Substitutions in a minibinder against mobilization protein BmpH

The target is mobilization protein BmpH from Bacteroidales: MCADDVMTRDNLERFQDSYAEAMGKYGLQRGIRGSDARHISIPQYYRDLYVKNEDLKEDIEYLEEQKQEVNEKIRDLYDRKDEARDKFLNMYDYAQQKEEEIAGMEKRLEQLRRDHEPYKTQDDLNLLLEVFPSLSERLRIAQLCKGIGLTIEVIKKLFNGESVTVNGKLRSPEHKQEFNVQDAKLQLFKDRSNPDKLLLKLNGQNIIEWFKEQFGKFRQTVRTNIKPVTPPPKRGQGI

The starting minibinder is: DEYSIEQFLFESEKGNDFVLFVVSRGSRLRVFVFKLLDDGFEALKVFTVDWSDEDDREWFFDKLDKLVN

Computed backbone of the complex, before any changes:
């Protein structure tokens, strides 16, 4: 059960108490008033008493009719008030339910928009890289650094402009082969002709060119070891 | 009219490496998430975050965590 349900229930209970109290106080303030009496002399007293008695009977009948009419109006008013209260409470509950549904739908819609802007993610990423070529270059260099085997901590230092000394194996992306280094100094430089371009240098040399040199040495070693047992004749012979 | 760009690099709990580019203008951020691979990179997601809204910040970090872990 969520906090919204608890607060809605509490608000409804307080509203019901206030409504019932107000109606009770208003109804209790109404009242009915009436009174009369007089008389004259003894000789005519009995005739006047008879007339008064008949007048009282008429008054009683009138008051009984008025009482009945008022009672019927009171009952009708209470019935109408009960019906209005029930209708109000039903409408209030329905409105609260609908408000909660709308709030939930709005939250879900916003989450869907953020999670699944479904056909714009790649377009937005491509646009970013077209508008800011330096970010494309930074991404390329970050990927190069990962691909040659550098840890994320070394890569962070390089992007901060630091020179980092590394030992161990570096993997050539082009040749898919590892080469050993010891006390190799890595540093990022901006290209002089295009400041949006970055170069990763190993001991002052572009690392791509360094890998090409290392692979060239490797291929030369492999060819020497694999060549046929009978080498071709030398020009001028021998020695 | 002016914006700023920041770059973040980090390793997830699974050991994968990521680059984030954050483009901001005022309190509005666009966060571009890339996963670094040995042979390239993978564009994963773009977030739009109102950094002045705490609920948006919490939503963003929750979604980023689920994306990278």
């Amino acid at each position: 059960m969520c906090a919204d349900d608890v607060m809605t229930r509490d608000n409804l209970e307080r509203f019901q108490d206030s409504y019932a109290e107000a109606m009770g106080k208003y109804g209790l303030q109404r009242g009915i008033r009436g009174s009369d009496a007089r008389h004259i002399s003894i000789p005519q007293y009995y005739r006047d008493l008879y007339v008064k008695n008949e007048d009282l009977k008429e008054d009683i009948e009138y008051l009984e009719e008025q009482k009945q009419e008022v009672n019927e109006k009171i009952r009708d008013l209470y019935d109408r008030k009960d019906e209005a209260r029930d209708k109000f409470l039903n409408m209030y509950d329905y409105a609260q339910q609908k408000e909660e549904e709308i709030a939930g739908m709005e939250k879900r819609l916003e989450q869907l928009r953020r999670d699944h802007e479904p056909y714009k993610t790649q377009d937005d990423l491509n646009l970013l890289l077209e508008v800011f070529p330096s970010l494309s270059e930074r991404l390329r260099i970050a990927q190069l650094c990962k691909g040659i085997g550098l840890t994320i901590e070394v890569i962070k230092k390089l992007f901060n402009g630091e020179s980092v000394t590394v030992n161990g194996k570096l993997r050539s992306p082009e040749h898919k082969q590892e080469f050993n280094v010891q006390d190799a100094k890595l540093q990022l430089f901006k290209d002089r002709s295009n400041p949006d371009k970055l170069l990763l240098k190993l001991n002052g040399q572009n690392i791509i060119e360094w890998f090409k040199e290392q692979f060239g040495k490797f291929r030369q070693t492999v060819r020497t070891n694999i060549k046929p047992v009978t080498p071709p004749p030398k020009r001028g012979q021998g020695i | 009219d002016e914006y700023s760009i920041e770059q973040f690099l980090f390793e997830s709990e699974k050991g994968n490496d990521f680059v984030l580019f954050v483009v901001s203008r005022g309190s509005r951020l666009r966060v571009f998430v890339f996963k670094l691979l040995d042979d390239g990179f993978e564009a994963l997601k773009v977030f739009t975050v109102d950094w002045s809204d705490e609920d948006d910040r919490e939503w963003f970090f929750d979604k980023l965590d689920k994306l990278v872990n």

Every gain, loss and neutral effect described here, like every structure, is a computational estimate rather than a measurement.

What does F21M, in the binder's second strand, do to the starting sequence?

Result: The modelled interaction gets weaker. The binder's F21 rests against target residues L128, L135, R138 and L139, whereas methionine reaches only L135 and L139. The binder shifts, gaining a contact between its V23 and target F132 but losing others, including the hydrogen bond from its Q7 to target R138. A broad ring probably fills this mostly hydrophobic patch better than a thin, flexible chain.

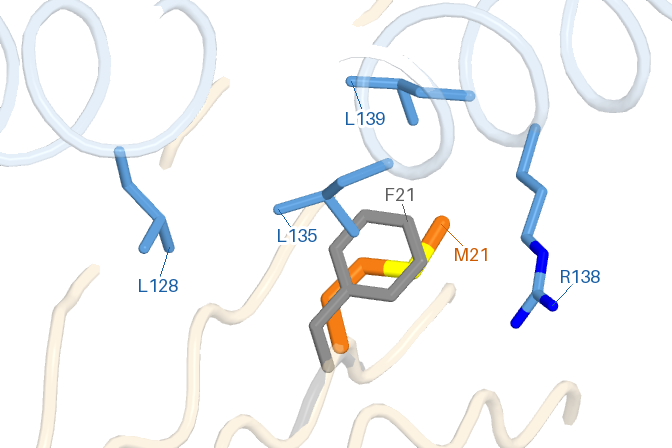
F21M beside target L128, L135, R138 and L139, with the old side chain gray, the new one orange and target residues blue. Throughout, dashed lines are the polar contacts of just the one model drawn; the description keeps to bonds found in a majority of the models.

How does D38W, in the loop after the binder's third strand, compare?

Result: It ranks better and becomes the parent sequence, on which the next mutant is built. Both aspartate and tryptophan form a backbone hydrogen bond to target Q143. A large aromatic group replaces a negative charge, but the unchanged contact does not explain the gain.

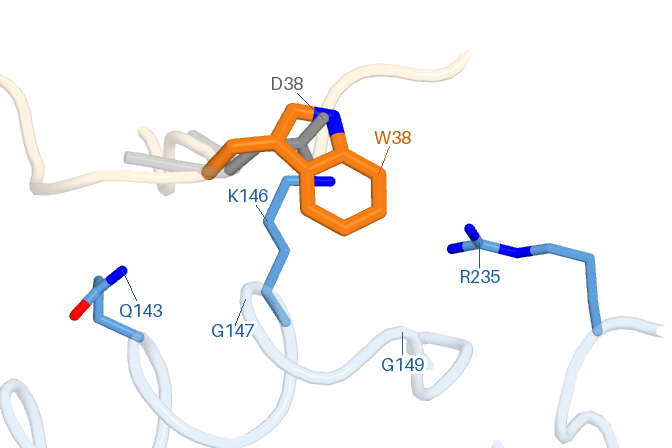
D38W with target Q143, K146 and G147.

What happens when F34Y adds a hydroxyl to a ring in the binder's third strand?

Result: The substitution is expected to help, and it is kept. In the parent sequence, F34 touches target L125 and L139. Tyrosine retains both, reaches L129 and forms a hydrogen bond to the backbone of L125. It seems to suit the site because the ring stays among the leucines while the hydroxyl finds a polar partner.

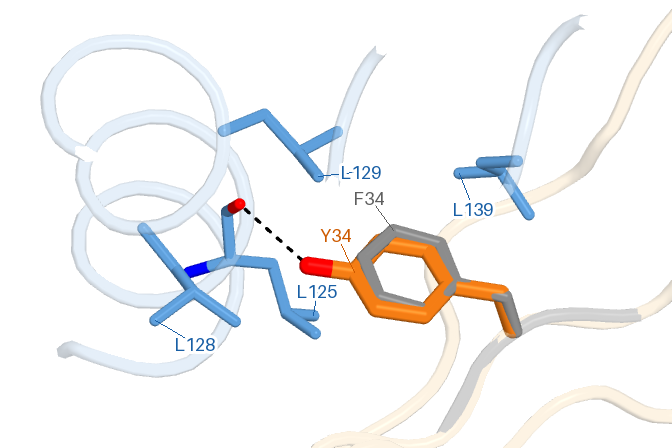
F34Y among target L125, L128, L129 and L139, with the old binder laid onto the new pose.

Does L44F, in the binder's fourth strand, make a difference?

Result: The ranking is about the same, so L44 stays. Leucine only grazes target L125, and phenylalanine only grazes Q122 and L125. The binder moves and its Q7 meets target F159, but the larger ring apparently finds little to hold.

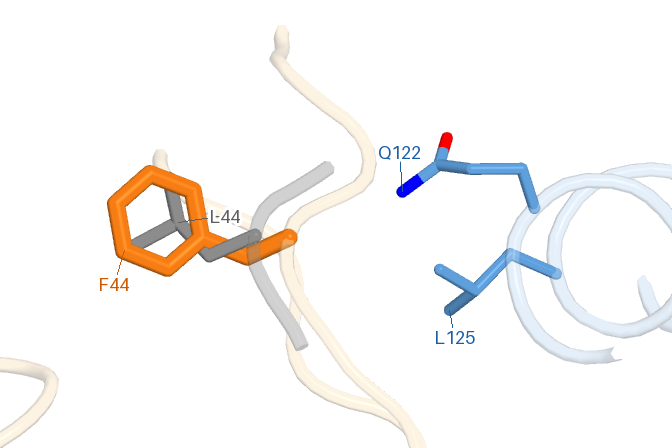
L44F near target Q122 and L125.

What comes of F10V+V19L, in the binder's first and second strands?

Result: The modelled interaction gets stronger, and both substitutions enter the parent sequence. Binder position 10 remains peripheral, brushing target I152 and K156 as phenylalanine and just I152 as valine. Position 19 lies against target L139 before and after. The binder settles differently, bringing its E11 onto target I152 and its F21 onto target R138. That adjustment may account for the gain, though neither substitution can be credited alone.

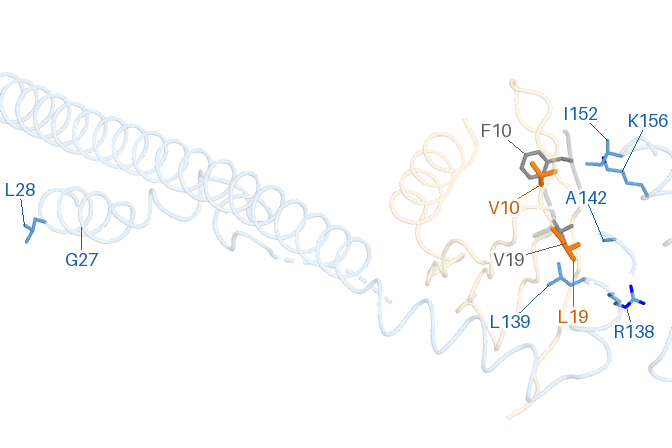
F10V+V19L with target R138, L139, A142, I152 and K156.

How does the design respond to W59T in the binder's helix?

Result: It ranks far worse. W59 lies against target R114, and the threonine mutant has no reliably predicted placement on the target. A tryptophan ring offers arginine a wide, electron-rich face that threonine lacks. Threonine also tends to suit helices poorly, so either packing or folding could be affected.

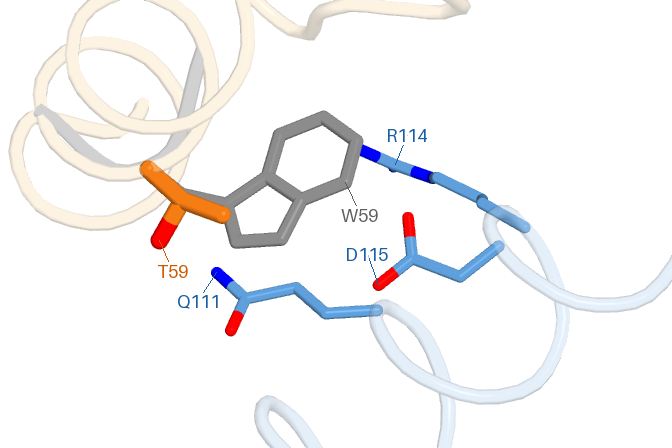
W59T near target Q111, R114 and D115, with the mutant laid onto the earlier design's pose.

What does Y34F do in the current parent sequence?

Result: This reversal is expected to hurt, and tyrosine stays. Phenylalanine still touches target L125 and L139 but gives up L129 and the hydrogen bond to the L125 backbone. The binder's F41 also loses target L129. The comparison now agrees in both directions, which supports a useful role for the hydroxyl.

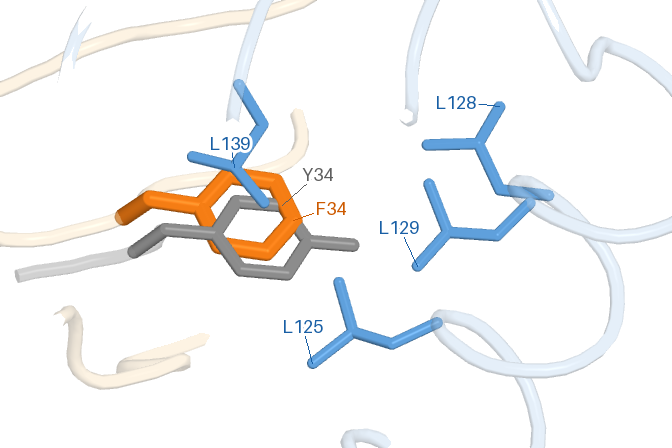
Y34F among target L125, L128, L129 and L139.

What is the effect of L9N in the binder's first strand?

Result: The modelled interaction gets much weaker. L9 nestles among target I152, I155, K156 and F159, and with asparagine no dependable complex emerges. The two side chains are similar in size, so the likely problem is a polar amide on a largely nonpolar surface.

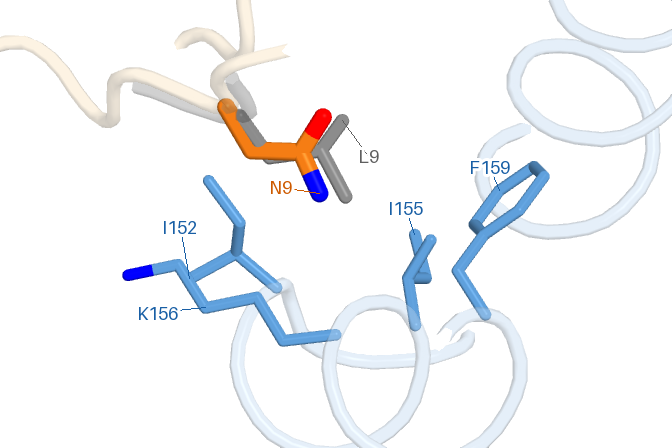
L9N beside target I152, I155, K156 and F159, with the mutant laid onto the earlier design's pose.

How does L36N+W59I, changing the binder's third strand and helix, fare?

Result: The pair ranks far worse. In the parent sequence, L36 contacts target A142, Q143 and K146, while W59 covers target R114. The mutant's position is too uncertain to assign contacts. The earlier threonine mutant suggests that losing tryptophan could be enough, so the cost of L36N itself is unknown.

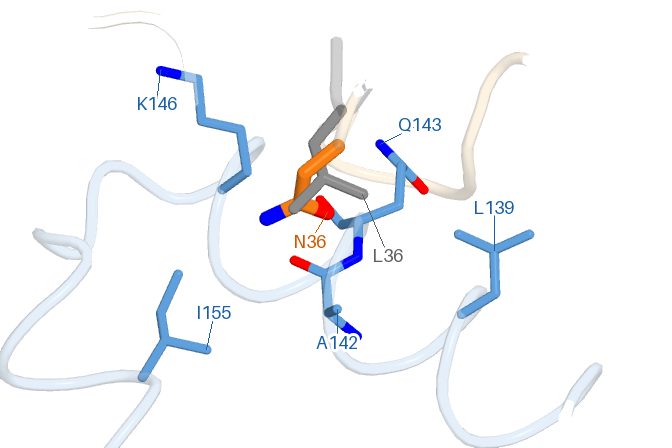
L36N near target A142, Q143 and K146, with the mutant laid onto the earlier design's pose.

What about two binder loop substitutions, W38Y+D53S?

Result: They are predicted to be roughly neutral and are not carried forward. Tyrosine preserves the backbone hydrogen bond to target Q143 and trades tryptophan's contact with K176 for contacts with G147 and R171, including a hydrogen bond to R171. Binder position 53 has no lasting target contact either way. One set of loop contacts may simply be as good as the other.

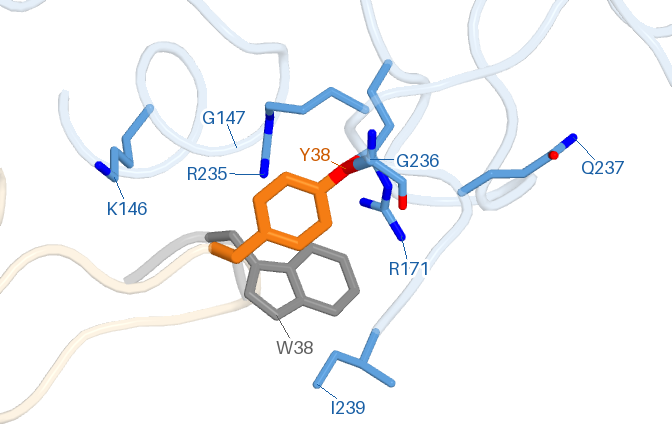
W38Y with target K146, G147 and R171.

Where does L19F+D53P, in the binder's second strand and a loop, rank?

Result: It ranks far worse than the parent sequence. L19 touches only target L139, while phenylalanine spreads over R138, L139, A142 and F159, and the binder's F21 loses R138. Proline at 53, like aspartate, makes no consistent target contact. The new ring may crowd its neighbour, or proline may strain the loop, and this mutant cannot separate the two.

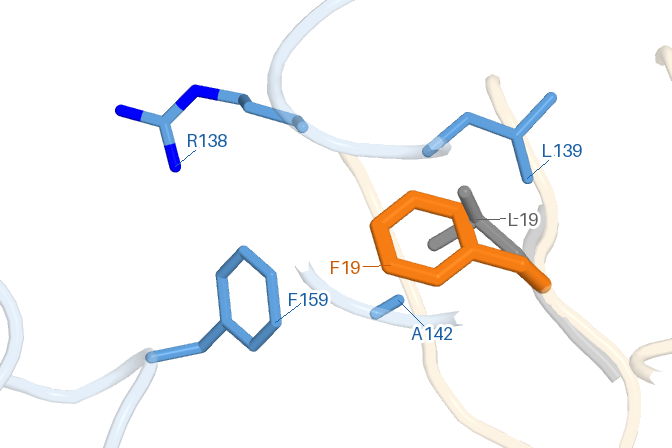
L19F among target R138, L139, A142 and F159, with the old binder laid onto the new pose.

What follows from F18Y+V46Y, in the binder's second and fourth strands?

Result: The modelled interaction weakens. Binder position 18 has no persistent target partner in either form. V46 sits against target T121 and L125, whereas tyrosine keeps T121, leaves L125 and hydrogen bonds to D124. The binder shifts, and its R30 loses a salt bridge to that same aspartate. This looks like a poor exchange, although F18Y may also contribute.

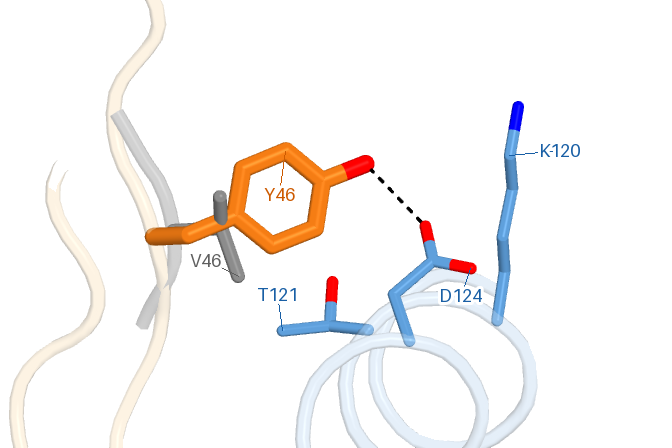
V46Y near target K120, T121 and D124, with the old binder laid onto the new pose.

How does F21L+D39E, in the binder's second strand and a loop, turn out?

Result: It is expected to hurt greatly, and no trustworthy arrangement of the complex is found. In the parent sequence, D39 merely skims target Q143, while F21 spans target L128, L135, R138 and L139. Given the methionine mutant, loss of the ring is the likelier cause, though it is not isolated here.

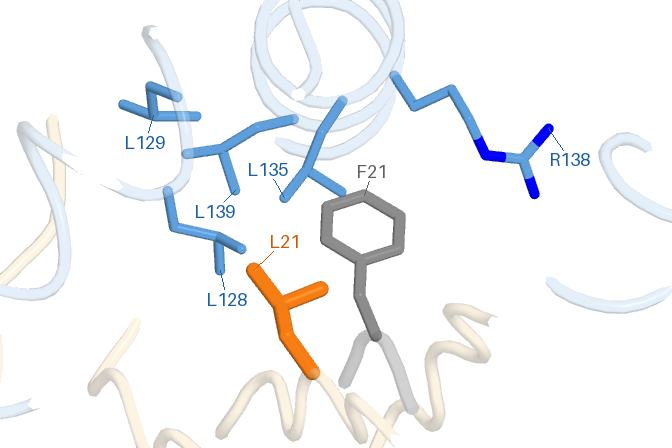
F21L with target L128, L129, L135, R138 and L139.

Does K63R, in the binder's helix, alter the picture?

Result: The modelled interaction is essentially unchanged, and K63 stays. Lysine and arginine each form a salt bridge with target D115, so either positive side chain appears to serve.

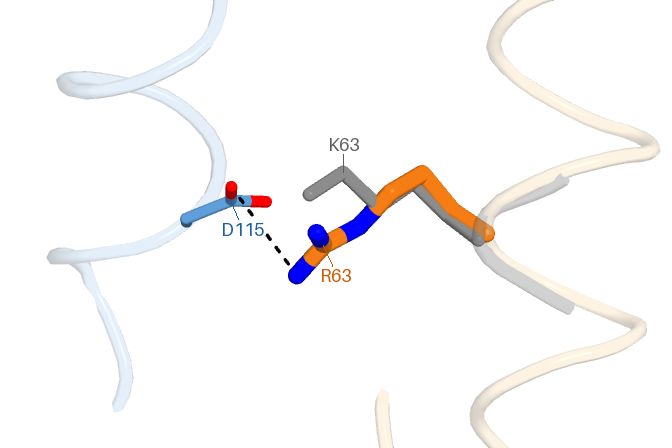
K63R beside target D115.

What does W38F do in the loop after the binder's third strand?

Result: It ranks about level with the parent sequence, which keeps W38. Phenylalanine maintains the backbone hydrogen bond to target Q143 and leans on G147 and R171 in place of K176. The position seems to accept different aromatic rings.

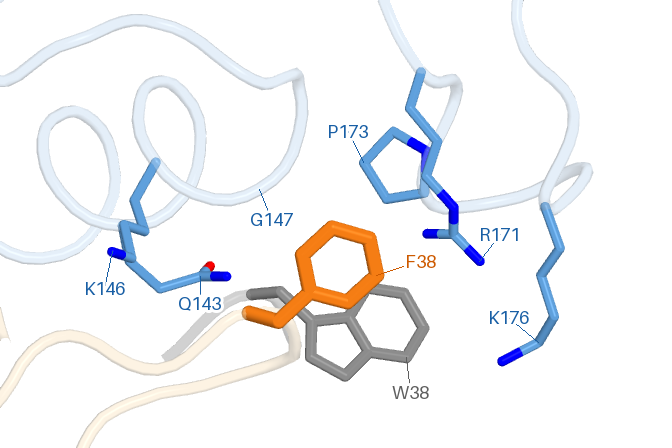
W38F with target Q143, G147, R171 and K176.

The best design carries F10V+V19L+F34Y+D38W, ranks far better than the start and has a confidently predicted interface. Its sequence is: DEYSIEQFLVESEKGNDFLLFVVSRGSRLRVFVYKLLWDGFEALKVFTVDWSDEDDREWFFDKLDKLVN

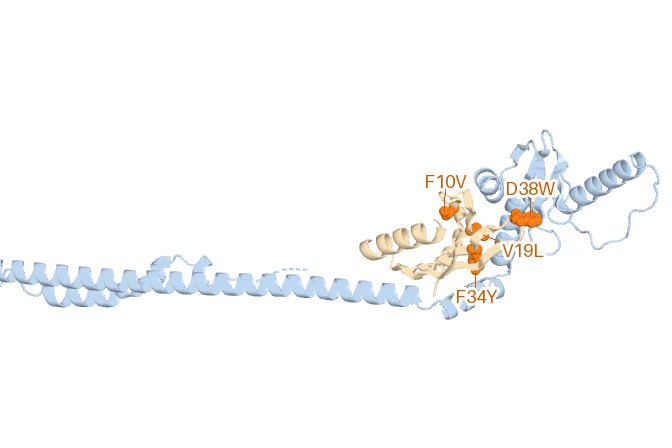
The final complex, with the target pale blue, the binder pale orange and side chains that differ from the start as orange spheres.

Against this target, the predictions favor binder strands that present a hydrophobic face to the target's helices. They favor leucine at binder position 9 for the patch around target I152 and F159, phenylalanine at 21 for target L128, L135 and L139, and tyrosine at 34 to combine packing with a hydrogen bond to the target's L125 backbone. Valine at 10 and leucine at 19 are favored as a pair. Outside the strands, the predictions prefer tryptophan at 59 against target R114 and an aromatic residue at 38. The best model also keeps binder L36 against target A142, and salt bridges from binder D17, R30, D56 and K63 to target K146, D124, R114 and D115, respectively.

The predictions argue against a polar residue at binder position 9, giving up the ring at 21 or 59, and removing the hydroxyl at 34. Bulky rings at 19 and 46 also look unfavorable, though each is tested only alongside another substitution.